Substitutions in a minibinder against a Spiroplasma S1 RNA-binding domain-containing protein

The surface covered by the binder ran across several strands of the target, a short helical stretch and the neighbouring loops, and it mixed exposed aromatic and aliphatic side chains with charges of both signs. The target was an S1 RNA-binding domain-containing protein from Spiroplasma, possibly just one domain of it, and the binder was a helical minibinder of 94 residues. Every structure and binding outcome here was a computed prediction, not a measurement.

Target sequence: MIKNNDNSVDGNTTDNSMTDVIEENNTKPVSFSVNQEIEVTPTGFKEYGVFCDCGNGYTGLVHISRITTKFVKNVSEYFTIGKPFTAKVIEVHEKTKKLSLSTKEFDLESNNSQN

Starting binder: MPEISPEALEVLLRAERSYRRRGDERRARAIRFVLRVVRGEVKRSEMKRYGLSEEDIYRAHNAIYEFAYERLGLSMDERISLYLEVRRLVEAAN

The predicted pose of the binder on its target:
Amino acid sequence: MIKNNDNSVDGNTTDNSMTDVIEENNTKPVSFSVNQEIEVTPTGFKEYGVFCDCGNGYTGLVHISRITTKFVKNVSEYFTIGKPFTAKVIEVHEKTKKLSLSTKEFDLESNNSQN
Amino acid sequence: MPEISPEALEVLLRAERSYRRRGDERRARAIRFVLRVVRGEVKRSEMKRYGLSEEDIYRAHNAIYEFAYERLGLSMDERISLYLEVRRLVEAAN
């Protein structure tokens, strides 16, 4: 890209905004409350649930029993790593910074439930 | 022949009684079936003969997990360990 101007850059100065967004993440909530609805981001799947980043150093788990009221064959059919979703806080474990979460109240549909 | 741990067996027995006394016969019945499977008395594949669906078996595993939190106050790690032990035994008896 020798001496080409930044005309091909989409979003212009968005890169600096991403850095600023990182700094703003330091204002995450200090604590969580039972029954609170929060936005969380899936980070990994296990046979028994999905682990999520909840912010402020908290890790959350949506256990397979709390994903939906329907039969869940595979946890990964309901979530996509990196795609945020809304969950209800069921348990708060402040000493270990862990949350137990539920999406049962939102009656999620499987990504692969269509035939 | 896999053997259920005494701790898991006690949780299953207490869970069945708790749901039965609450009038949740559907969950209690499903947990009783899980008990028979982990004891080697029946195979998981016989669930339909007992009027149970795949959903009922999943519901039983979930009910045991929730009972362990709700009534026994087990930690999240303990509940996960219990859930996996019971589920693996049931699937192995298929």

The starting binder met the target with its fourth and fifth helices. Helix 4 stretched from target Phe71 and Val72, past target Ser65 and Arg66, to target Glu91. Helix 5 covered a patch that included target Tyr48, Leu61 and His63. Each mutant carried one binder substitution, made on the best design so far. Target residues are labelled as such throughout, and all others belong to the binder.

1. Mutant with leucine in place of Tyr69; predicted affinity: flat. In helix 4 of the starting design, the tyrosine had rested against target Glu91, a strand residue that the shorter leucine only grazed. That contact alone appeared to be worth little, and the starting design was retained.

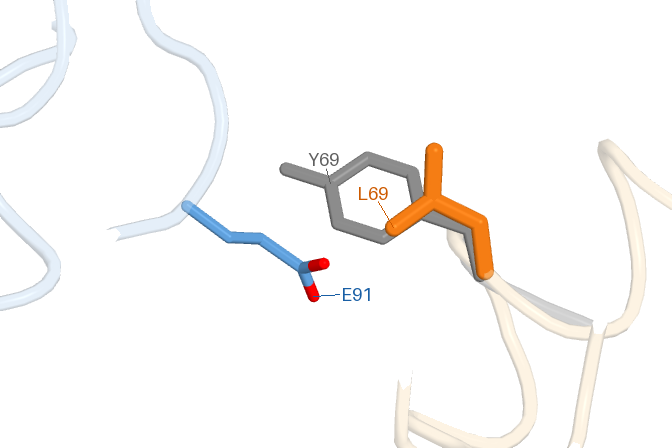
Leucine (orange) in place of Tyr69 (gray), with target Glu91 in blue and the old binder laid onto the new pose. Only one of the repeated predictions is pictured each time, with dashes for its possible hydrogen bonds; the discussion ignores those that don't recur across predictions.

2. The mutant assessed here had arginine in place of Glu46, and its predicted binding was far stronger than that of the starting design. Neither side chain at this helix 3 position made a lasting contact with the target, so the contacts did not explain the gain. The charge reversal may have altered long-range electrostatics or the binder's own fold. Arg46 was carried forward.

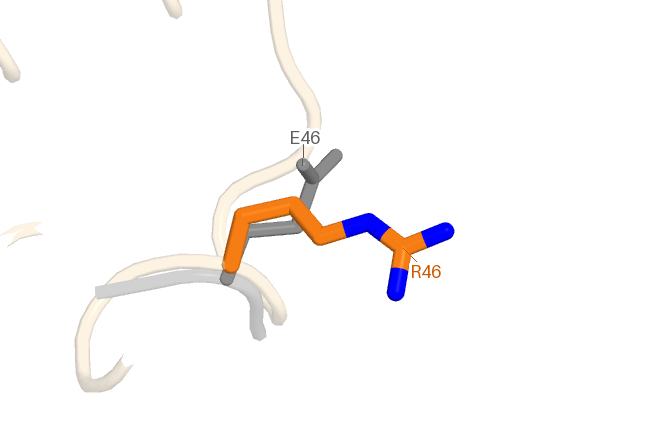
Arginine in place of Glu46, with the old binder laid onto the new pose and no target residue near enough to draw.

3. Benchmarked against the best design so far, which now carried Arg46, leucine in place of Tyr69 ranked lower for predicted binding. In this background the tyrosine reached both target Ile90 and Glu91, and leucine kept only the latter. Losing the hydrophobic contact with the isoleucine probably explained why a previously neutral substitution now had a cost, even though Arg79 no longer sat near the like charge of target Arg66. Tyr69 stayed.

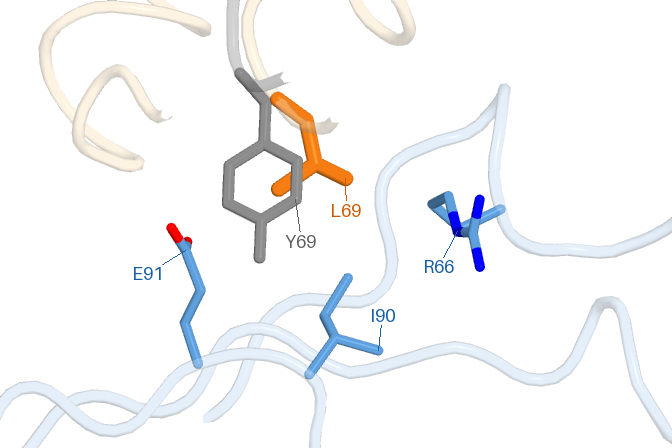
Leucine in place of Tyr69, with target Arg66, Ile90 and Glu91.

4. Mutant with glutamate in place of Met76; predicted affinity: sharply down. The methionine, in helix 5, had lain across the strand residues Leu61, Lys98 and Ser100 of the target. Glutamate still touched target Leu61 and hydrogen-bonded to target Ser100, but it brought a negative charge close to target Glu91. Glu55 also lost target Phe71, and Tyr69 lost target Ile90. Repulsion and the cost of stripping water from a carboxylate likely outweighed the new hydrogen bond, and the substitution was dropped.

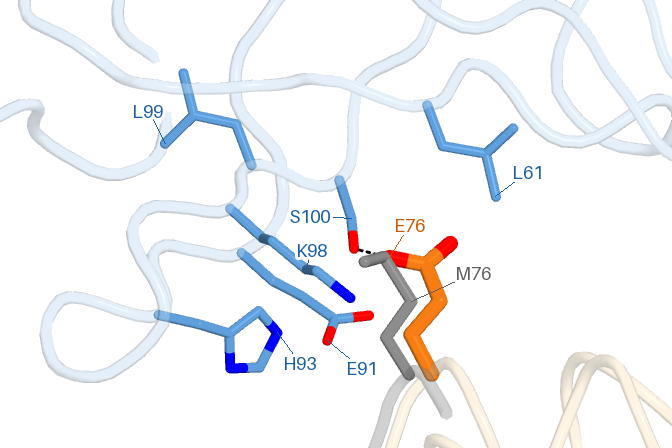
Glutamate in place of Met76, with target residues including Leu61, Glu91, Lys98 and Ser100.

5. Under assessment next was aspartate in place of Glu66, and its modelled binding was far weaker than that of the best design so far. From helix 4, the glutamate had hydrogen-bonded to target Ser65 and formed a salt bridge with target Arg66, lying against both. Aspartate kept the hydrogen bond but lost the packing and paired with target Lys104 instead. Arg59 also lost its hydrogen bond to the backbone of target Thr69. Since the charge was unchanged, the extra reach of glutamate seemed to matter, and Glu66 was kept.

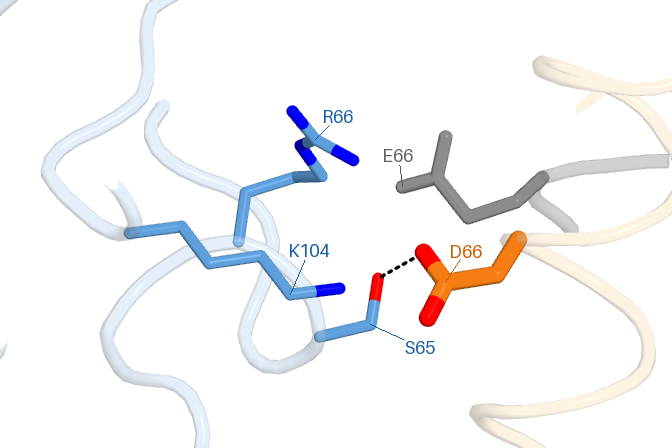
Aspartate in place of Glu66, with target Ser65, Arg66 and Lys104.

6. Compared with the best design so far, the mutant with tyrosine in place of Glu66 ranked far lower for predicted binding. It could not be placed reliably on the target, so there were no new contacts to interpret. Tyrosine can form hydrogen bonds, but it presumably offered too much bulk beside target Ser65 and no charge for target Arg66. It was not taken forward.

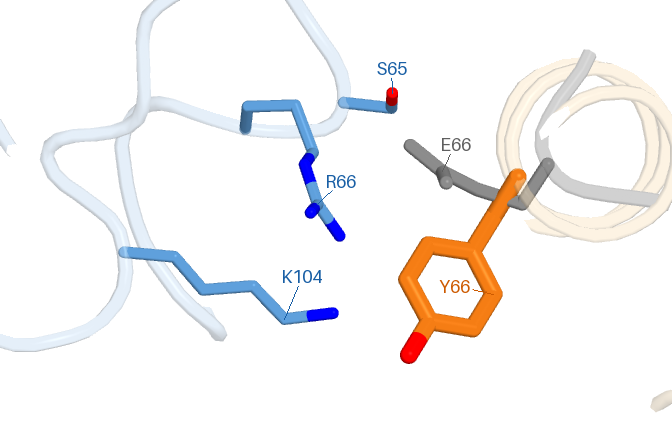
Tyrosine in place of Glu66, with target Ser65, Arg66 and Lys104.

7. Mutant with lysine in place of Glu66; predicted affinity: sharply down. No dependable bound arrangement emerged. The substitution turned the salt-bridge partner of target Arg66 into a positive charge, with target Lys104 also nearby, so repulsion was a plausible cause. The glutamate remained.

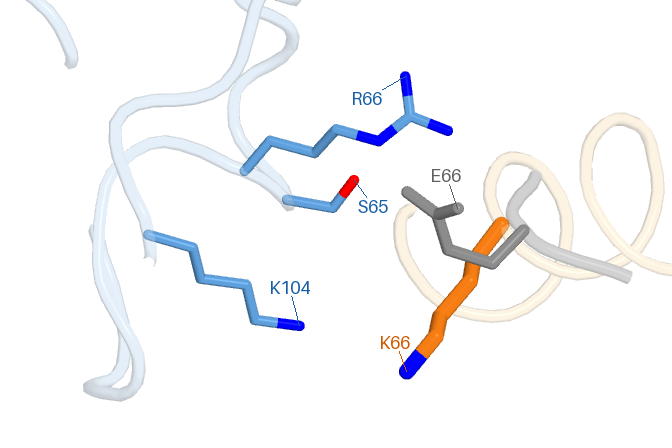
Lysine in place of Glu66, with target Ser65, Arg66 and Lys104.

8. This mutant had phenylalanine in place of Glu66, and its computed binding was far weaker than that of the best design so far. Its position on the target was again uncertain. A nonpolar ring could supply neither the hydrogen bond to target Ser65 nor the salt bridge to target Arg66. Together, the substitutions here suggested a need for both negative charge and sufficient length, and Glu66 stayed.

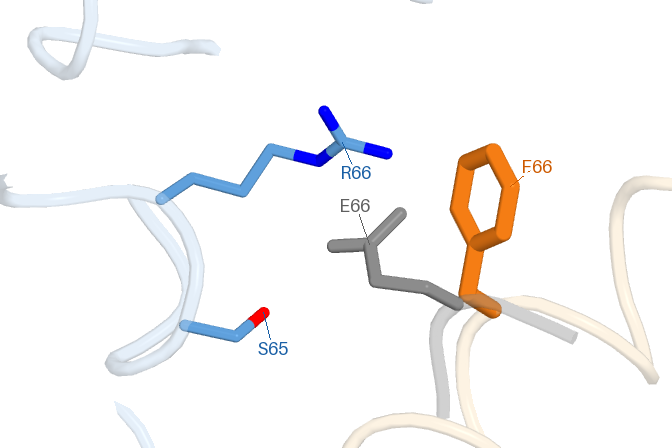
Phenylalanine in place of Glu66, with target Ser65 and Arg66.

9. Set against the best design so far, phenylalanine in place of Tyr83 ranked about equally for predicted binding. The tyrosine in helix 5 had nestled against target Tyr48 and His63. Phenylalanine held both and added target Ile64, while Tyr69 slipped away from target Ile90. The ring appeared to do the work at this position, with the hydroxyl dispensable. With no net gain, Tyr83 was retained.

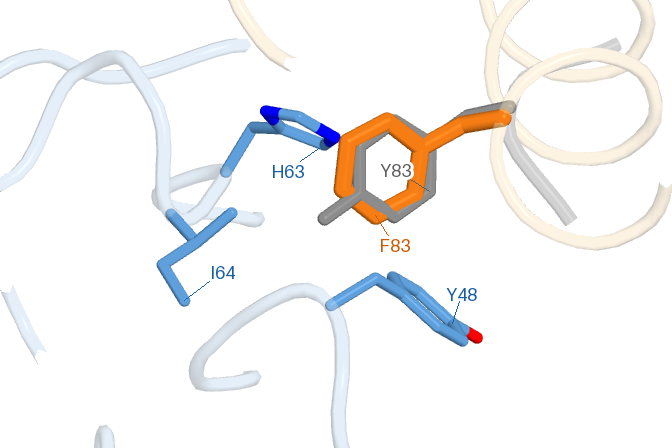
Phenylalanine in place of Tyr83, with target Tyr48, His63 and Ile64.

10. Mutant with valine in place of Tyr69; predicted affinity: down. The short, branched side chain lost target Ile90 and only brushed target Glu91. Met76 picked up target Leu99, and Arg79 was no longer close to target Arg66, but these changes did not compensate. As with leucine, hydrophobic character seemed of little use without the reach to touch the isoleucine. Valine was set aside.

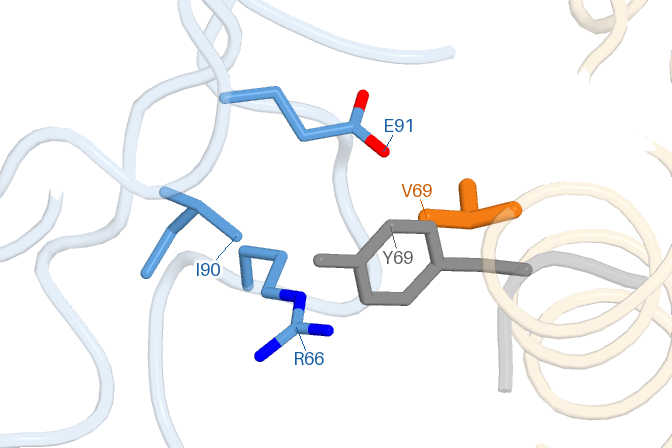
Valine in place of Tyr69, with target Arg66, Ile90 and Glu91.

11. The substitution examined here was tyrosine in place of Ile80, and predicted binding was far weaker than that of the best design so far. The isoleucine, in helix 5, had fitted against target Tyr48 and Leu61, a good match for a compact nonpolar side chain. The mutant gave no trustworthy model of the complex. Crowding by the larger ring was a reasonable guess, and Ile80 was kept.

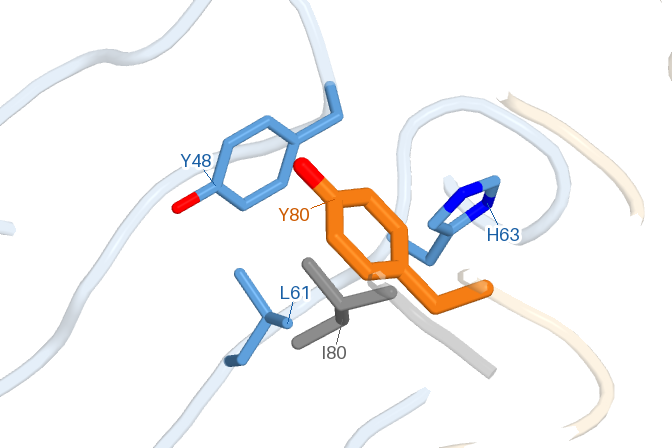
Tyrosine in place of Ile80, with target Tyr48, Leu61 and His63.

12. Benchmarked against the best design so far, phenylalanine in place of Arg59 ranked higher for predicted binding. The arginine in helix 4 had donated a hydrogen bond to the backbone of target Thr69. Phenylalanine gave that up and lay along the target loop formed by Thr69, Lys70 and Phe71. Covering the loop's aromatic ring and other nonpolar atoms was probably worth more than a hydrogen bond for which water could compete. Phe59 was carried forward with Arg46.

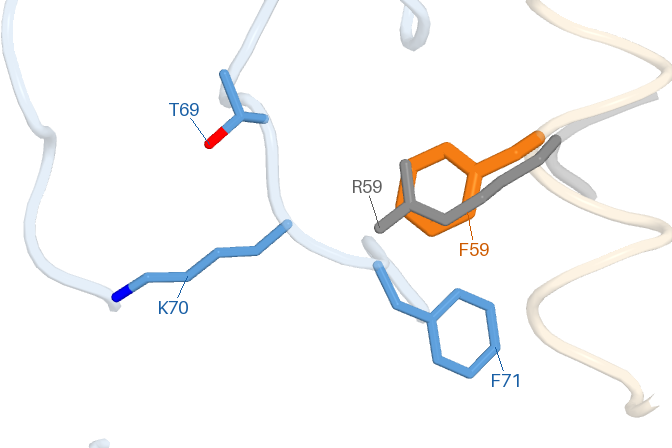
Phenylalanine in place of Arg59, with target Thr69, Lys70 and Phe71.

13. Mutant with glutamine in place of Glu55; predicted affinity: flat. At this helix 4 position both side chains leaned on target Phe71. They are nearly identical in shape, which suggested that the contact did not depend on the negative charge. Glu55 stayed.

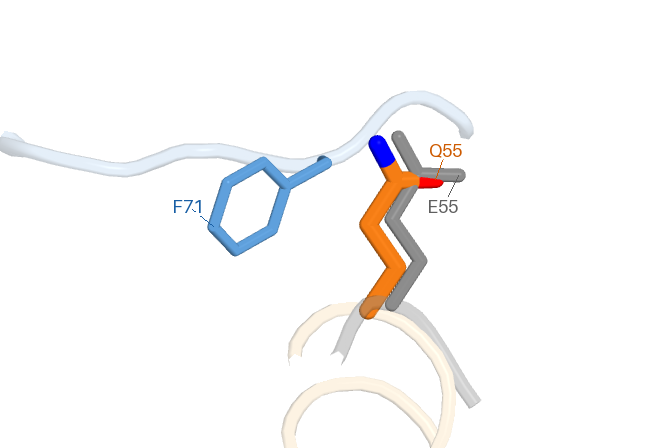
Glutamine in place of Glu55, with target Phe71.

14. Here the mutant carried methionine in place of Tyr69, and its modelled binding was stronger than that of the best design so far. Methionine held on to target Ile90 and let go of target Glu91. Elsewhere, Glu66 gained a salt bridge with target Lys104 while ceasing to pack against target Arg66, and Arg79 was no longer near that arginine's like charge. This last change had also occurred in the lower-ranked leucine and valine mutants, so it was unlikely to be sufficient. More probably, the long, flexible side chain preserved the isoleucine contact while letting nearby charges settle more favorably. Met69 was carried forward.

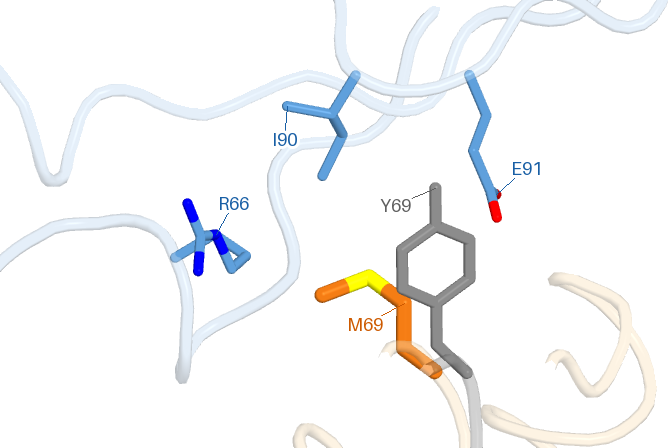
Methionine in place of Tyr69, with target Arg66, Ile90 and Glu91.

15. Compared with the best design so far, methionine in place of Leu12 ranked about the same for predicted binding. This helix 1 position had no persistent contact with the target before or after, and exchanging similar hydrophobic residues there apparently mattered little. Leu12 was retained.

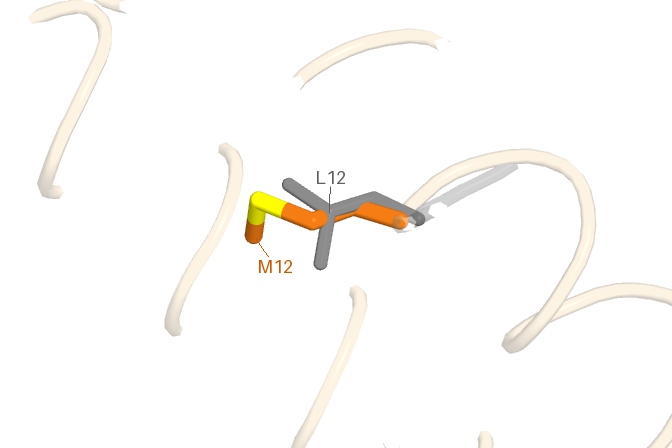
Methionine in place of Leu12, with no target residue near enough to draw.

16. Mutant with phenylalanine in place of Ile80; predicted affinity: sharply down. The ring kept target Tyr48 but touched target His63 instead of target Leu61, and Met76 lost its hold on that leucine too. Tyrosine had also fared badly here, so the problem was probably the size and shape of the ring rather than a hydroxyl. Ile80 remained.

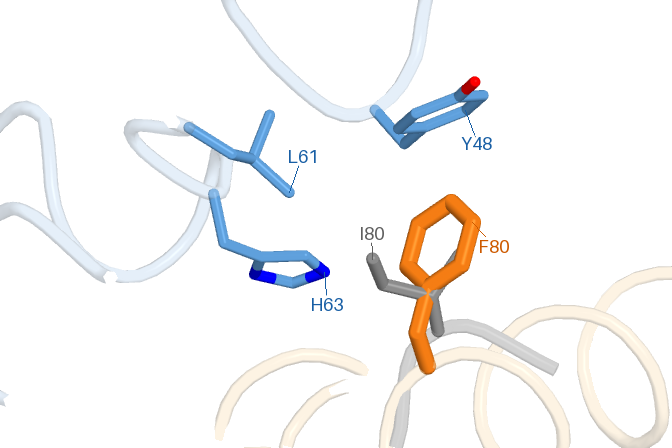
Phenylalanine in place of Ile80, with target Tyr48, Leu61 and His63.

17. The mutant assessed next had histidine in place of Glu78, and its computed binding was on par with that of the best design so far. Although the position lay in helix 5, neither residue engaged the target consistently. The adjacent Arg79 gained a hydrogen bond to target Ser100 without evident benefit, and the substitution was not kept.

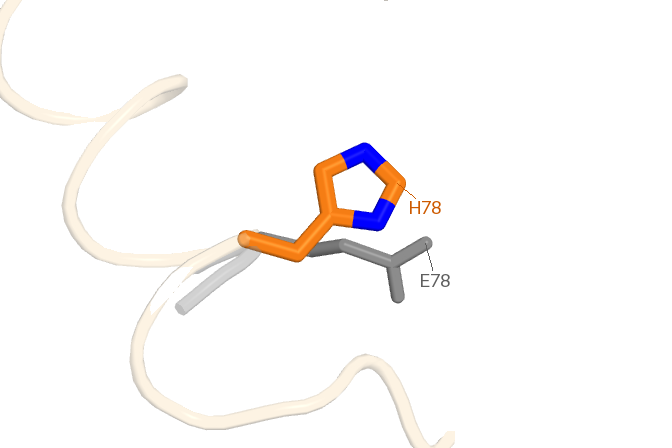
Histidine in place of Glu78, with no target residue near enough to draw.

18. Set against the best design so far, tyrosine in place of Arg79 ranked far lower for predicted binding. From helix 5, the arginine had formed a salt bridge with target Glu91, which a neutral ring could not reproduce. Loss of that pairing was the simplest explanation, although the mutant's placement was too uncertain to confirm it. Arg79 stayed.

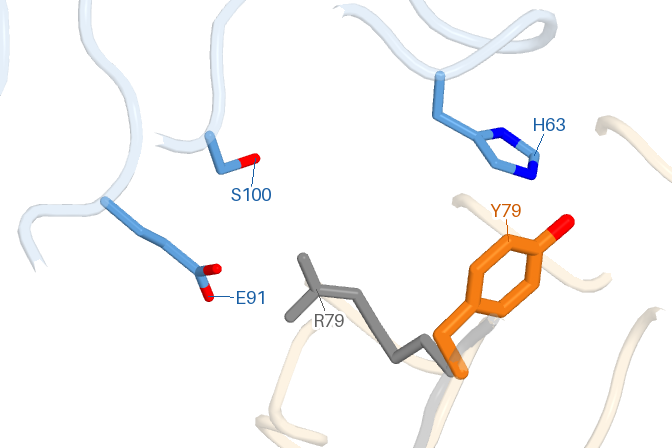
Tyrosine in place of Arg79, laid onto the earlier design's pose, with target His63, Glu91 and Ser100.

19. Mutant with methionine in place of Leu84; predicted affinity: flat. Both side chains reached from helix 5 to the target loop residues Glu47 and Tyr48. Arg87 gained a salt bridge with target Glu47, perhaps too exposed to water to add much. The site seemed to accept either aliphatic side chain, and Leu84 was retained.

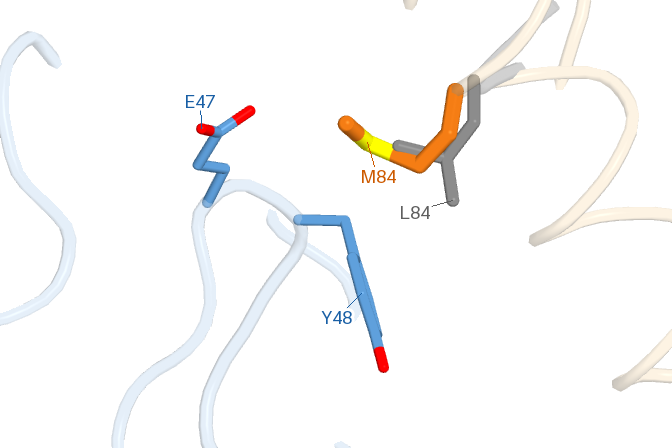
Methionine in place of Leu84, with target Glu47 and Tyr48.

The best design overall was mutant 14, which combined arginine in place of Glu46, phenylalanine in place of Arg59 and methionine in place of Tyr69. Its predicted binding was far stronger than that of the starting design, and its interface was modelled with confidence.

Final binder: MPEISPEALEVLLRAERSYRRRGDERRARAIRFVLRVVRGEVKRSRMKRYGLSEEDIYFAHNAIYEFAMERLGLSMDERISLYLEVRRLVEAAN

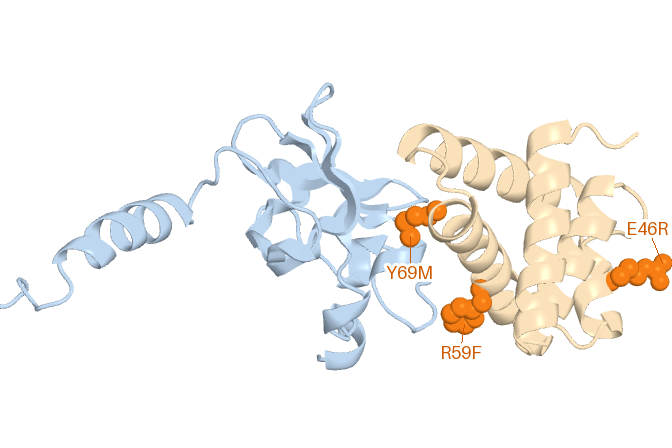
The whole final complex, with the target in pale blue, the binder in pale orange and the side chains that differ from the start as orange spheres.

For this target, the predictions favored two helices that combined fitted nonpolar side chains with well-placed charges. Among the charges, they favored glutamate at binder position 66, long enough to join target Ser65, Arg66 and Lys104, and arginine at 79, opposite target Glu91. For packing, they favored methionine at 76 and compact isoleucine at 80 over target Leu61, methionine at 69 reaching target Ile90, and phenylalanine at 59 against target Lys70 and Phe71. Arginine at 46 was also strongly favored, though no direct contact accounted for it.

Other contacts left some choice: tyrosine or phenylalanine at 83, leucine or methionine at 84, and glutamate or glutamine at 55. Tyr58, Asn62, Tyr65, Glu70 and Arg88 also touched the target in the final model, but their importance was untested. The substitutions to avoid, according to the predictions, were a shorter acid, a positive charge or a ring at 66, a negative charge at 76, a neutral ring at 79, an aromatic side chain at 80, and side chains at 69 too short to reach target Ile90.